Scientist: How does this 63-residue minibinder sit on its target, coenzyme PQQ synthesis protein D (PqqD) from Bacillus?

Target: MDIQKDSRITFKKEIFTSKGENNFVILNYETGIYLGLDEMGAMFWELLKRFEELQVIVNHVINEYEVEEDQVWQDLYRFIEKLVHHQIVTVNEHVKG

Starting design: PKKRYKGFVKILTGPLDDEGKSIAKWEYDDGSSAYLVVEVDENGEVSHKLYDPEEFEEAEEEN

Here is the predicted structure of the unmutated complex.
């Protein structure tokens, strides 16, 4: 599955979360697999929950952090691929109409 | 002024055991590590705690 700049994310319904001080846990209760996220992962997760457009998420990061846009895209794609692999989210093409 | 970007997102994964618990080691780029303990109760509520190595060793010795 190839993630594109205009891709959209759908969250699985069997997802439970636990927020820590500098970390975050996501559990897919259906699979019994959890993901432990560091502070950067927690940031990306919160942005994915807030915004539908990936470009908006990337813009938020480059406005707040000293980082190049291409690096943020690379990290965000890598993060989303992990979420897909572990059945936390699914990726859809842009369907807003 | 913008914040420092920490780079690569670290993700630790694992299955829960039959009792709804998991213990996994989380290694950081600077060579330090931590232990992630994840627990799920009968209602599906997930909780976790991150131990540094000294805290984890002390918790193990109490058991």
């Amino acid at each position: 599955m190839d993630i594109q700049k205009d891709s959209r994310i759908t969250f699985k319904k069997e997802i439970f979360t636990s927020k820590g001080e500098n970390n975050f846990v996501i559990l897919n209760y259906e699979t019994g697999i959890y993901l432990g996220l560091d502070e950067m992962g927690a940031m990306f997760w919160e942005l994915l929950k807030r915004f539908e457009e990936l470009q908006v998420i990337v813009n938020h990061v480059i406005n707040e952090y000293e980082v190049e846009e291409d690096q943020v895209w690379q990290d965000l794609y890598r993060f989303i691929e992990k979420l897909v692999h572990h059945q936390i989210v699914t990726v859809n093409e842009h369907v807003k109409g | 002024p913008k914040k420092r970007y920490k780079g690569f997102v670290k993700i630790l994964t694992g299955p829960l055991d039959d009792e709804g618990k998991s213990i996994a080691k989380w290694e950081y780029d600077d060579g330090s590590s931590a232990y992630l303990v994840v627990e799920v109760d009968e209602n599906g509520e997930v909780s976790h705690k991150l131990y540094d190595p000294e805290e984890f060793e002390e918790a193990e010795e109490e058991n």

Colleague: All structures and binding effects here are computed, with nothing measured experimentally. The binder's first strand pairs with the target's backbone at Tyr34 and Gly36. Its opening loop lays Tyr5, Phe8 and Val9 against the target's helices, while its later strands cover the target's Val25, Leu27 and Tyr34. Each mutant is built on the template, meaning the best design so far.

Scientist: What happens with p.Val9Asn and p.Leu12Asn in the binder?

Colleague: That mutant is predicted to bind more weakly. Val9 nestles among the target's Met40, Gly41, Phe44 and Phe79, whereas Asn9 only makes a backbone hydrogen bond to target Asp38. Position 12 keeps its strand pairing. A polar amide probably suits that greasy patch poorly, though either mutation could be responsible.

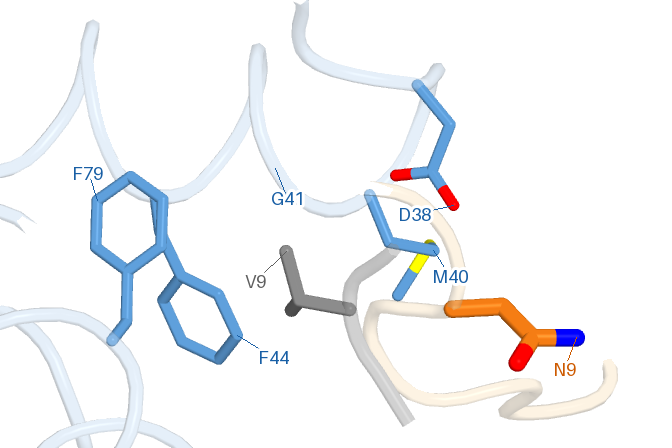
The p.Val9Asn site, with the old side chain gray, the new one orange, and target residues including Met40, Phe44 and Phe79 blue. Each close-up shows one of several predicted models, with close polar atoms joined by dashes; some don't hold up in repeat predictions, and the text doesn't count them.

Scientist: And p.Gly14Tyr with p.His48Phe?

Colleague: Binding is predicted to be far weaker. In the template, Gly14 pairs with target Tyr34, and His48 hydrogen-bonds to target Ser18 and Asn23. The mutant cannot be placed reliably, so its contacts are unknown. Tyrosine may crowd the paired strands, and a phenylalanine ring cannot make histidine's hydrogen bonds.

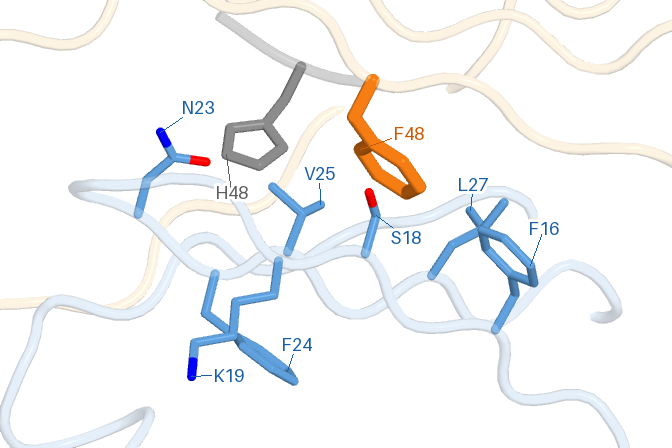
The p.His48Phe site, with target Ser18, Asn23 and Val25.

Scientist: What about p.Lys10Asn?

Colleague: It is predicted to bind more tightly and becomes the template. Asn10 keeps lysine's backbone hydrogen bonds to target Asp38 and adds one through its side chain. The short amide plausibly secures the loop, even though binder Phe8 loses touch with target Arg78.

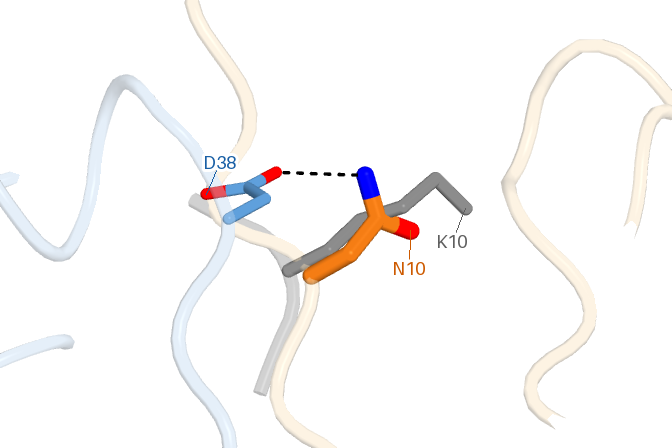
The p.Lys10Asn site, with target Asp38.

Scientist: How do p.Lys2Pro and p.Pro15Ala fare?

Colleague: Predicted binding is about the same, so the template stays. Lys2 hydrogen-bonds to the backbone of target Ile62 and lies along Asn63 through Glu66; proline reaches only Glu66. Position 15 still just grazes the target, and binder Thr13 gains a hydrogen bond to target His86. Lys2's contacts may be dispensable, or their loss offset.

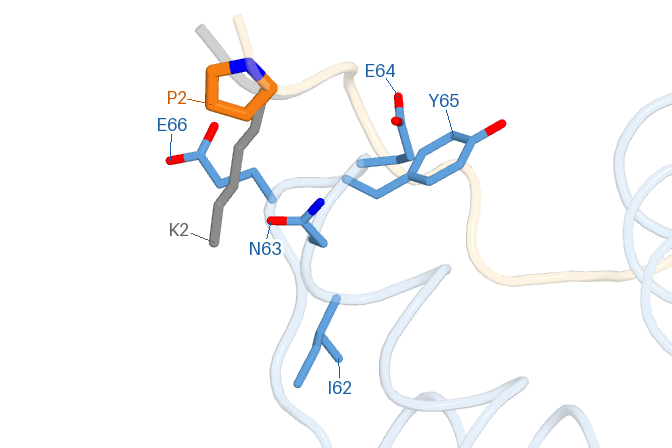
The p.Lys2Pro site, with target Ile62 through Glu66.

Scientist: What does p.Lys3Arg do?

Colleague: It leaves predicted binding essentially unchanged and is not kept. Arginine preserves lysine's backbone bonds to target Glu64 and Glu66 and its salt bridge to Glu64. It adds a bridge to target Glu39, perhaps worth little because water competes for those charges.

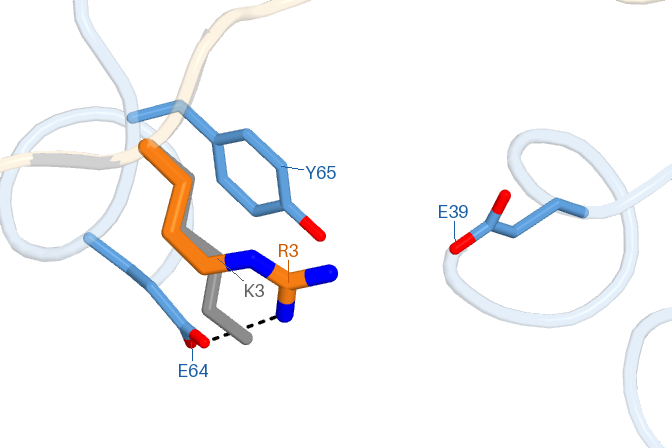
The p.Lys3Arg site, with target Glu39, Glu64 and Tyr65.

Scientist: And p.Leu16Phe?

Colleague: This one is predicted to bind more weakly. Both side chains rest on target Leu27 and Tyr34, but the backbone bond to target Gly32 disappears. Farther off, binder Asn10 loses hydrogen bonds to target Asp38, and the contacts of binder Phe8 and Val9 shift. The larger ring may push the intervening strand out of position.

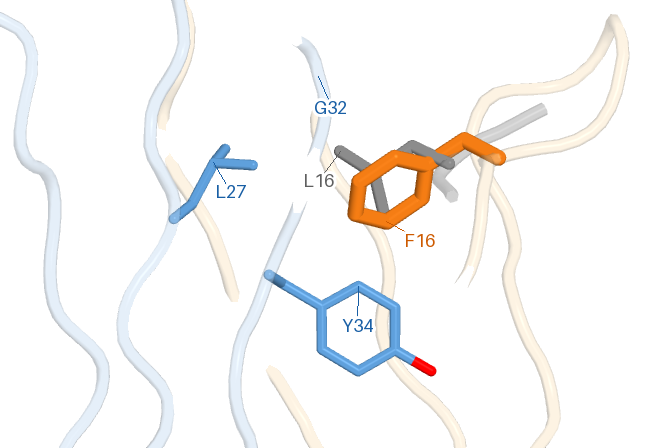
The p.Leu16Phe site, with target Leu27, Gly32 and Tyr34.

Scientist: What comes of p.Arg4Met?

Colleague: No real change in binding is predicted, and the template stands. Either residue only brushes target Tyr65, so removing the charge probably matters little to the interface.

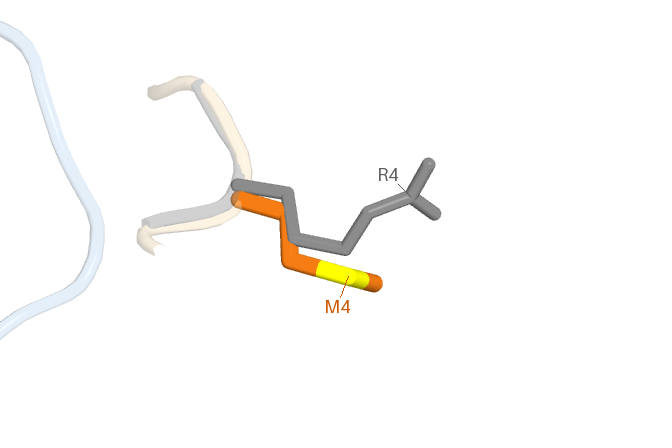
The p.Arg4Met site, with no target residue near enough to draw.

Scientist: How about p.Pro15Lys with p.Val46Leu?

Colleague: The mutant is predicted to bind more tightly, and both mutations join the template. Lys15 settles against target Ile33, which proline hardly reaches. Val46 touches target Phe16 and Thr17 in the outgoing template, while leucine also extends to Ser18 and Leu27. Better filling of that surface may help, as may removing proline from a strand, but their shares cannot be separated.

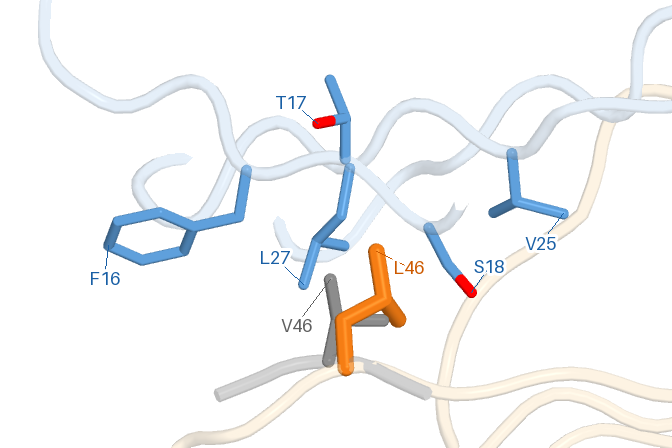
The p.Val46Leu site, with target Phe16, Thr17, Ser18 and Leu27.

Scientist: What does p.Lys3Arg do on this template?

Colleague: Predicted binding again holds level, so lysine stays. Arginine keeps the backbone bonds but exchanges the salt bridge with target Glu64 for a hydrogen bond to target Tyr65. The backbone pairing may count for more than the choice of positive side chain.

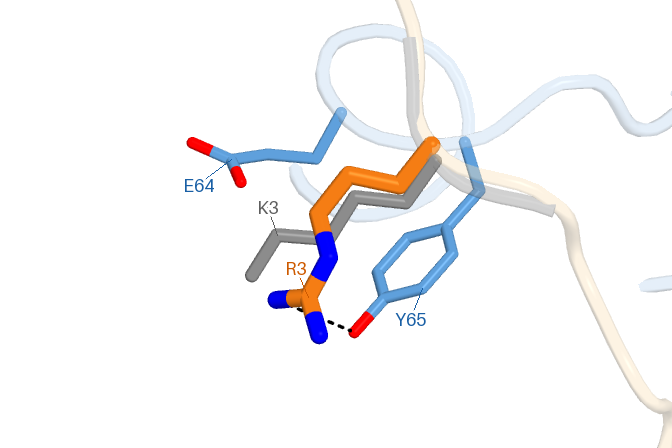
The p.Lys3Arg site, with target Glu64 and Tyr65.

Scientist: And p.Tyr5Trp together with p.Trp26Lys?

Colleague: Weaker binding is predicted. Trp5 retains tyrosine's contacts, including the hydrogen bond to target Asp75, and adds target Met43 and Phe44. However, Trp26 covers target Gly36, Leu37 and Asp38, where Lys26 finds no lasting contact. Losing that broad ring may outweigh any gain, though neither mutation is seen alone.

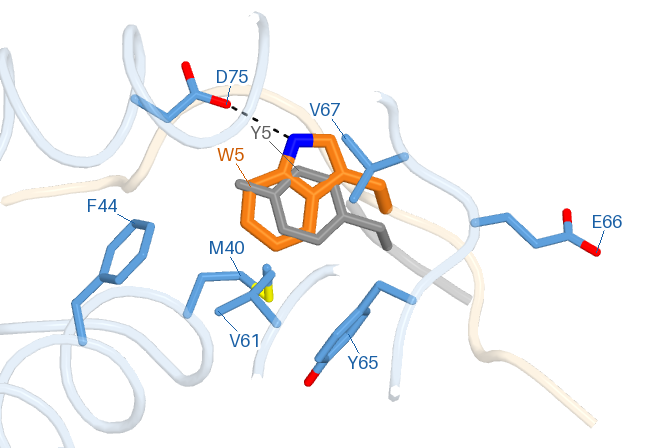
The p.Tyr5Trp site, with target Met40, Phe44, Tyr65 and Asp75.

Scientist: What about p.Gly14Val with p.His48Phe?

Colleague: It is predicted to bind far more weakly. No trustworthy arrangement emerges to show what becomes of Gly14's strand pairing or His48's hydrogen bonds. Both mutants carrying Phe48 also replace Gly14, so crowding at the strand, lost polar contacts, or both could be the cause.

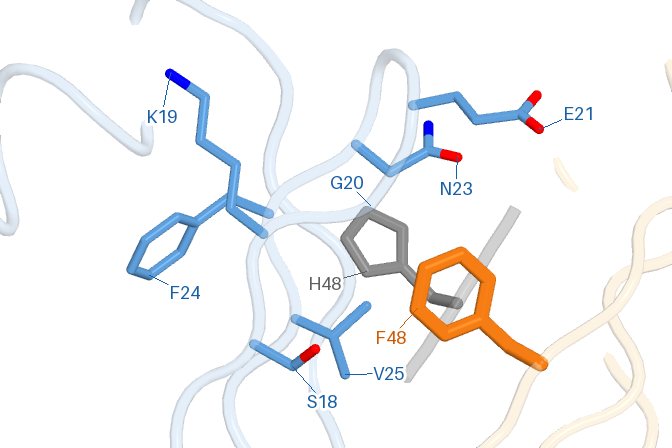
The p.His48Phe site, with target Ser18, Lys19, Asn23 and Val25.

Scientist: How does p.Val9Pro fare?

Colleague: Tighter binding is predicted, making this the template. Proline occupies valine's patch on target Met40, Gly41, Phe44 and Phe79, while binder Phe8 gains contact with target Phe79 and Lys82. The ring keeps the site nonpolar and probably stiffens the loop in a shape that seats its neighbor better.

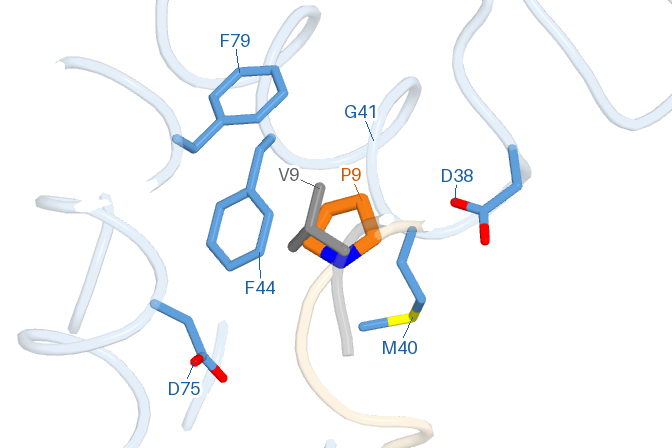
The p.Val9Pro site, with target Met40, Gly41, Phe44 and Phe79.

Scientist: And p.Phe8Lys with p.Ala59Leu?

Colleague: That mutant is predicted to bind more weakly. Phe8 spreads across target Asp75, Arg78, Phe79 and Lys82, but lysine retains only Asp75. Position 59, in the binder's helix, has no persistent target contact either way. Losing the aromatic surface is the likelier cause, though an indirect effect of Leu59 remains possible.

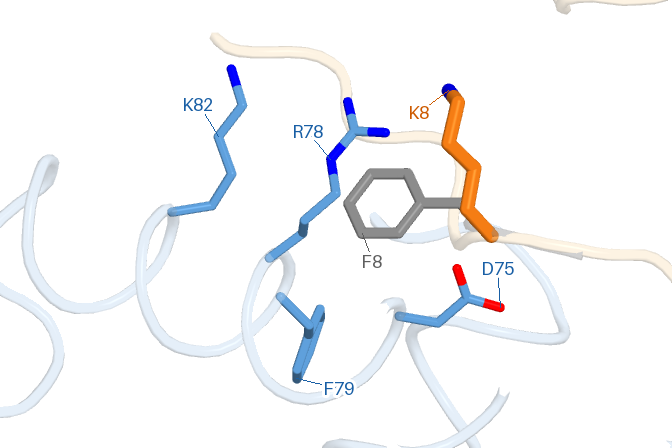
The p.Phe8Lys site, with target Asp75, Arg78, Phe79 and Lys82.

Scientist: What happens with p.Leu12Ser?

Colleague: The prediction is weaker binding. The backbone bond to target Gly36 survives, but binder Thr13 loses the hydrogen bond to target His86 that it has in this template. Position 12's own contacts do not explain the result; leucine may simply support the strand better.

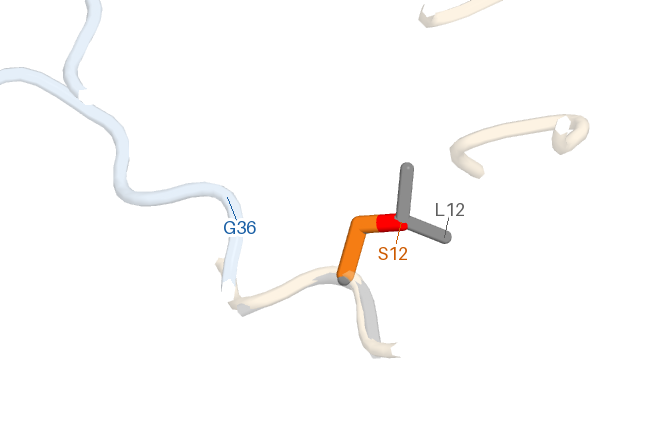
The p.Leu12Ser site, with target Gly36.

Scientist: What about p.Leu12Met with p.Leu46Phe?

Colleague: This too is predicted to bind more weakly. Phe46 adds target Val25 to leucine's contacts, and binder Leu36 gains target Tyr34. Met12 still pairs with target Gly36, but binder Thr13 again loses its bond to target His86. That shared loss suggests a role for position 12, without clearing Phe46. More contact need not mean a better fit.

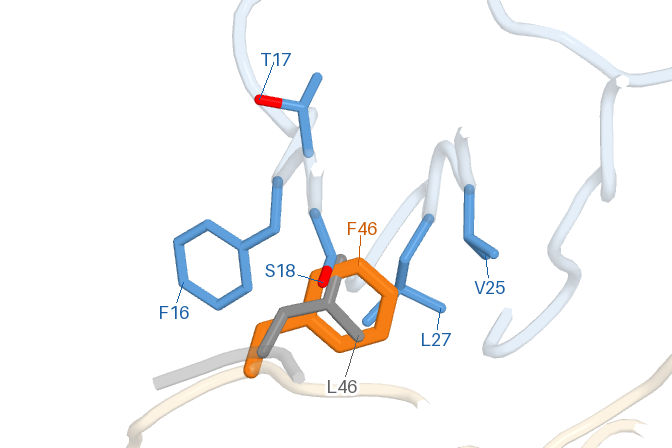
The p.Leu46Phe site, with target Phe16, Val25 and Leu27.

Scientist: And p.Tyr5Leu with p.Phe8Trp?

Colleague: Far weaker binding is predicted. Leu5 gives up tyrosine's contact with target Val61 and its hydrogen bond to target Asp75, while Trp8 loses target Lys82. Binder Lys3, Lys6 and Pro9 also shed contacts, suggesting that the two mutations together loosen the whole loop.

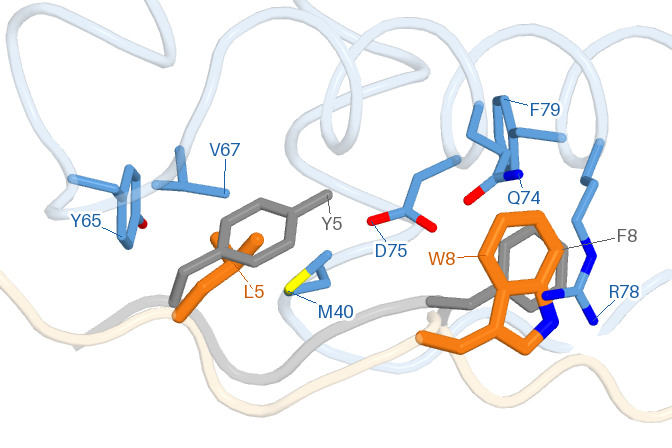
The p.Tyr5Leu and p.Phe8Trp sites, with target Met40, Tyr65, Asp75, Arg78 and Phe79.

Scientist: Which design comes out best overall?

Colleague: The one carrying p.Val9Pro, p.Lys10Asn, p.Pro15Lys and p.Val46Leu. It is predicted to bind far more tightly than the start, with a confidently modelled interface.

Final design: PKKRYKGFPNILTGKLDDEGKSIAKWEYDDGSSAYLVVEVDENGELSHKLYDPEEFEEAEEEN

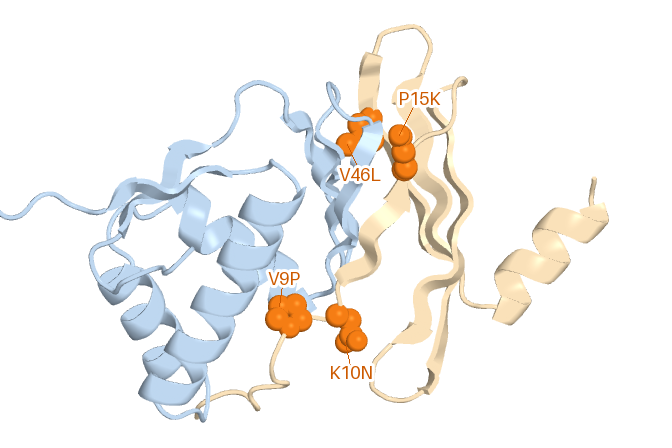
The final complex, with the target pale blue, the binder pale orange, and side chains that differ from the start as orange spheres.

Scientist: So what does this target want from a binder?

Colleague: The predictions favor backbone pairing from binder positions 10, 12, 14 and 16 to target Asp38, Gly36, Tyr34 and Gly32, flanked by closely fitted side chains. In the binder's loop, that means an aromatic hydrogen-bond donor at 5, phenylalanine at 8, rigid, nonpolar proline at 9 and asparagine's short amide at 10. Farther along, they favor leucine at 12 and 16, and Lys15 together with Leu46. Keeping Gly14, Trp26 and His48 also looks prudent, although that evidence, like that for positions 5 and 8, comes from paired mutations.

They disfavor serine at 12 and a bulky ring at 16, and suggest avoiding polar replacements at 8, 9 and 26. Binder positions 2 to 4 tolerate the changes examined, with no predicted gain.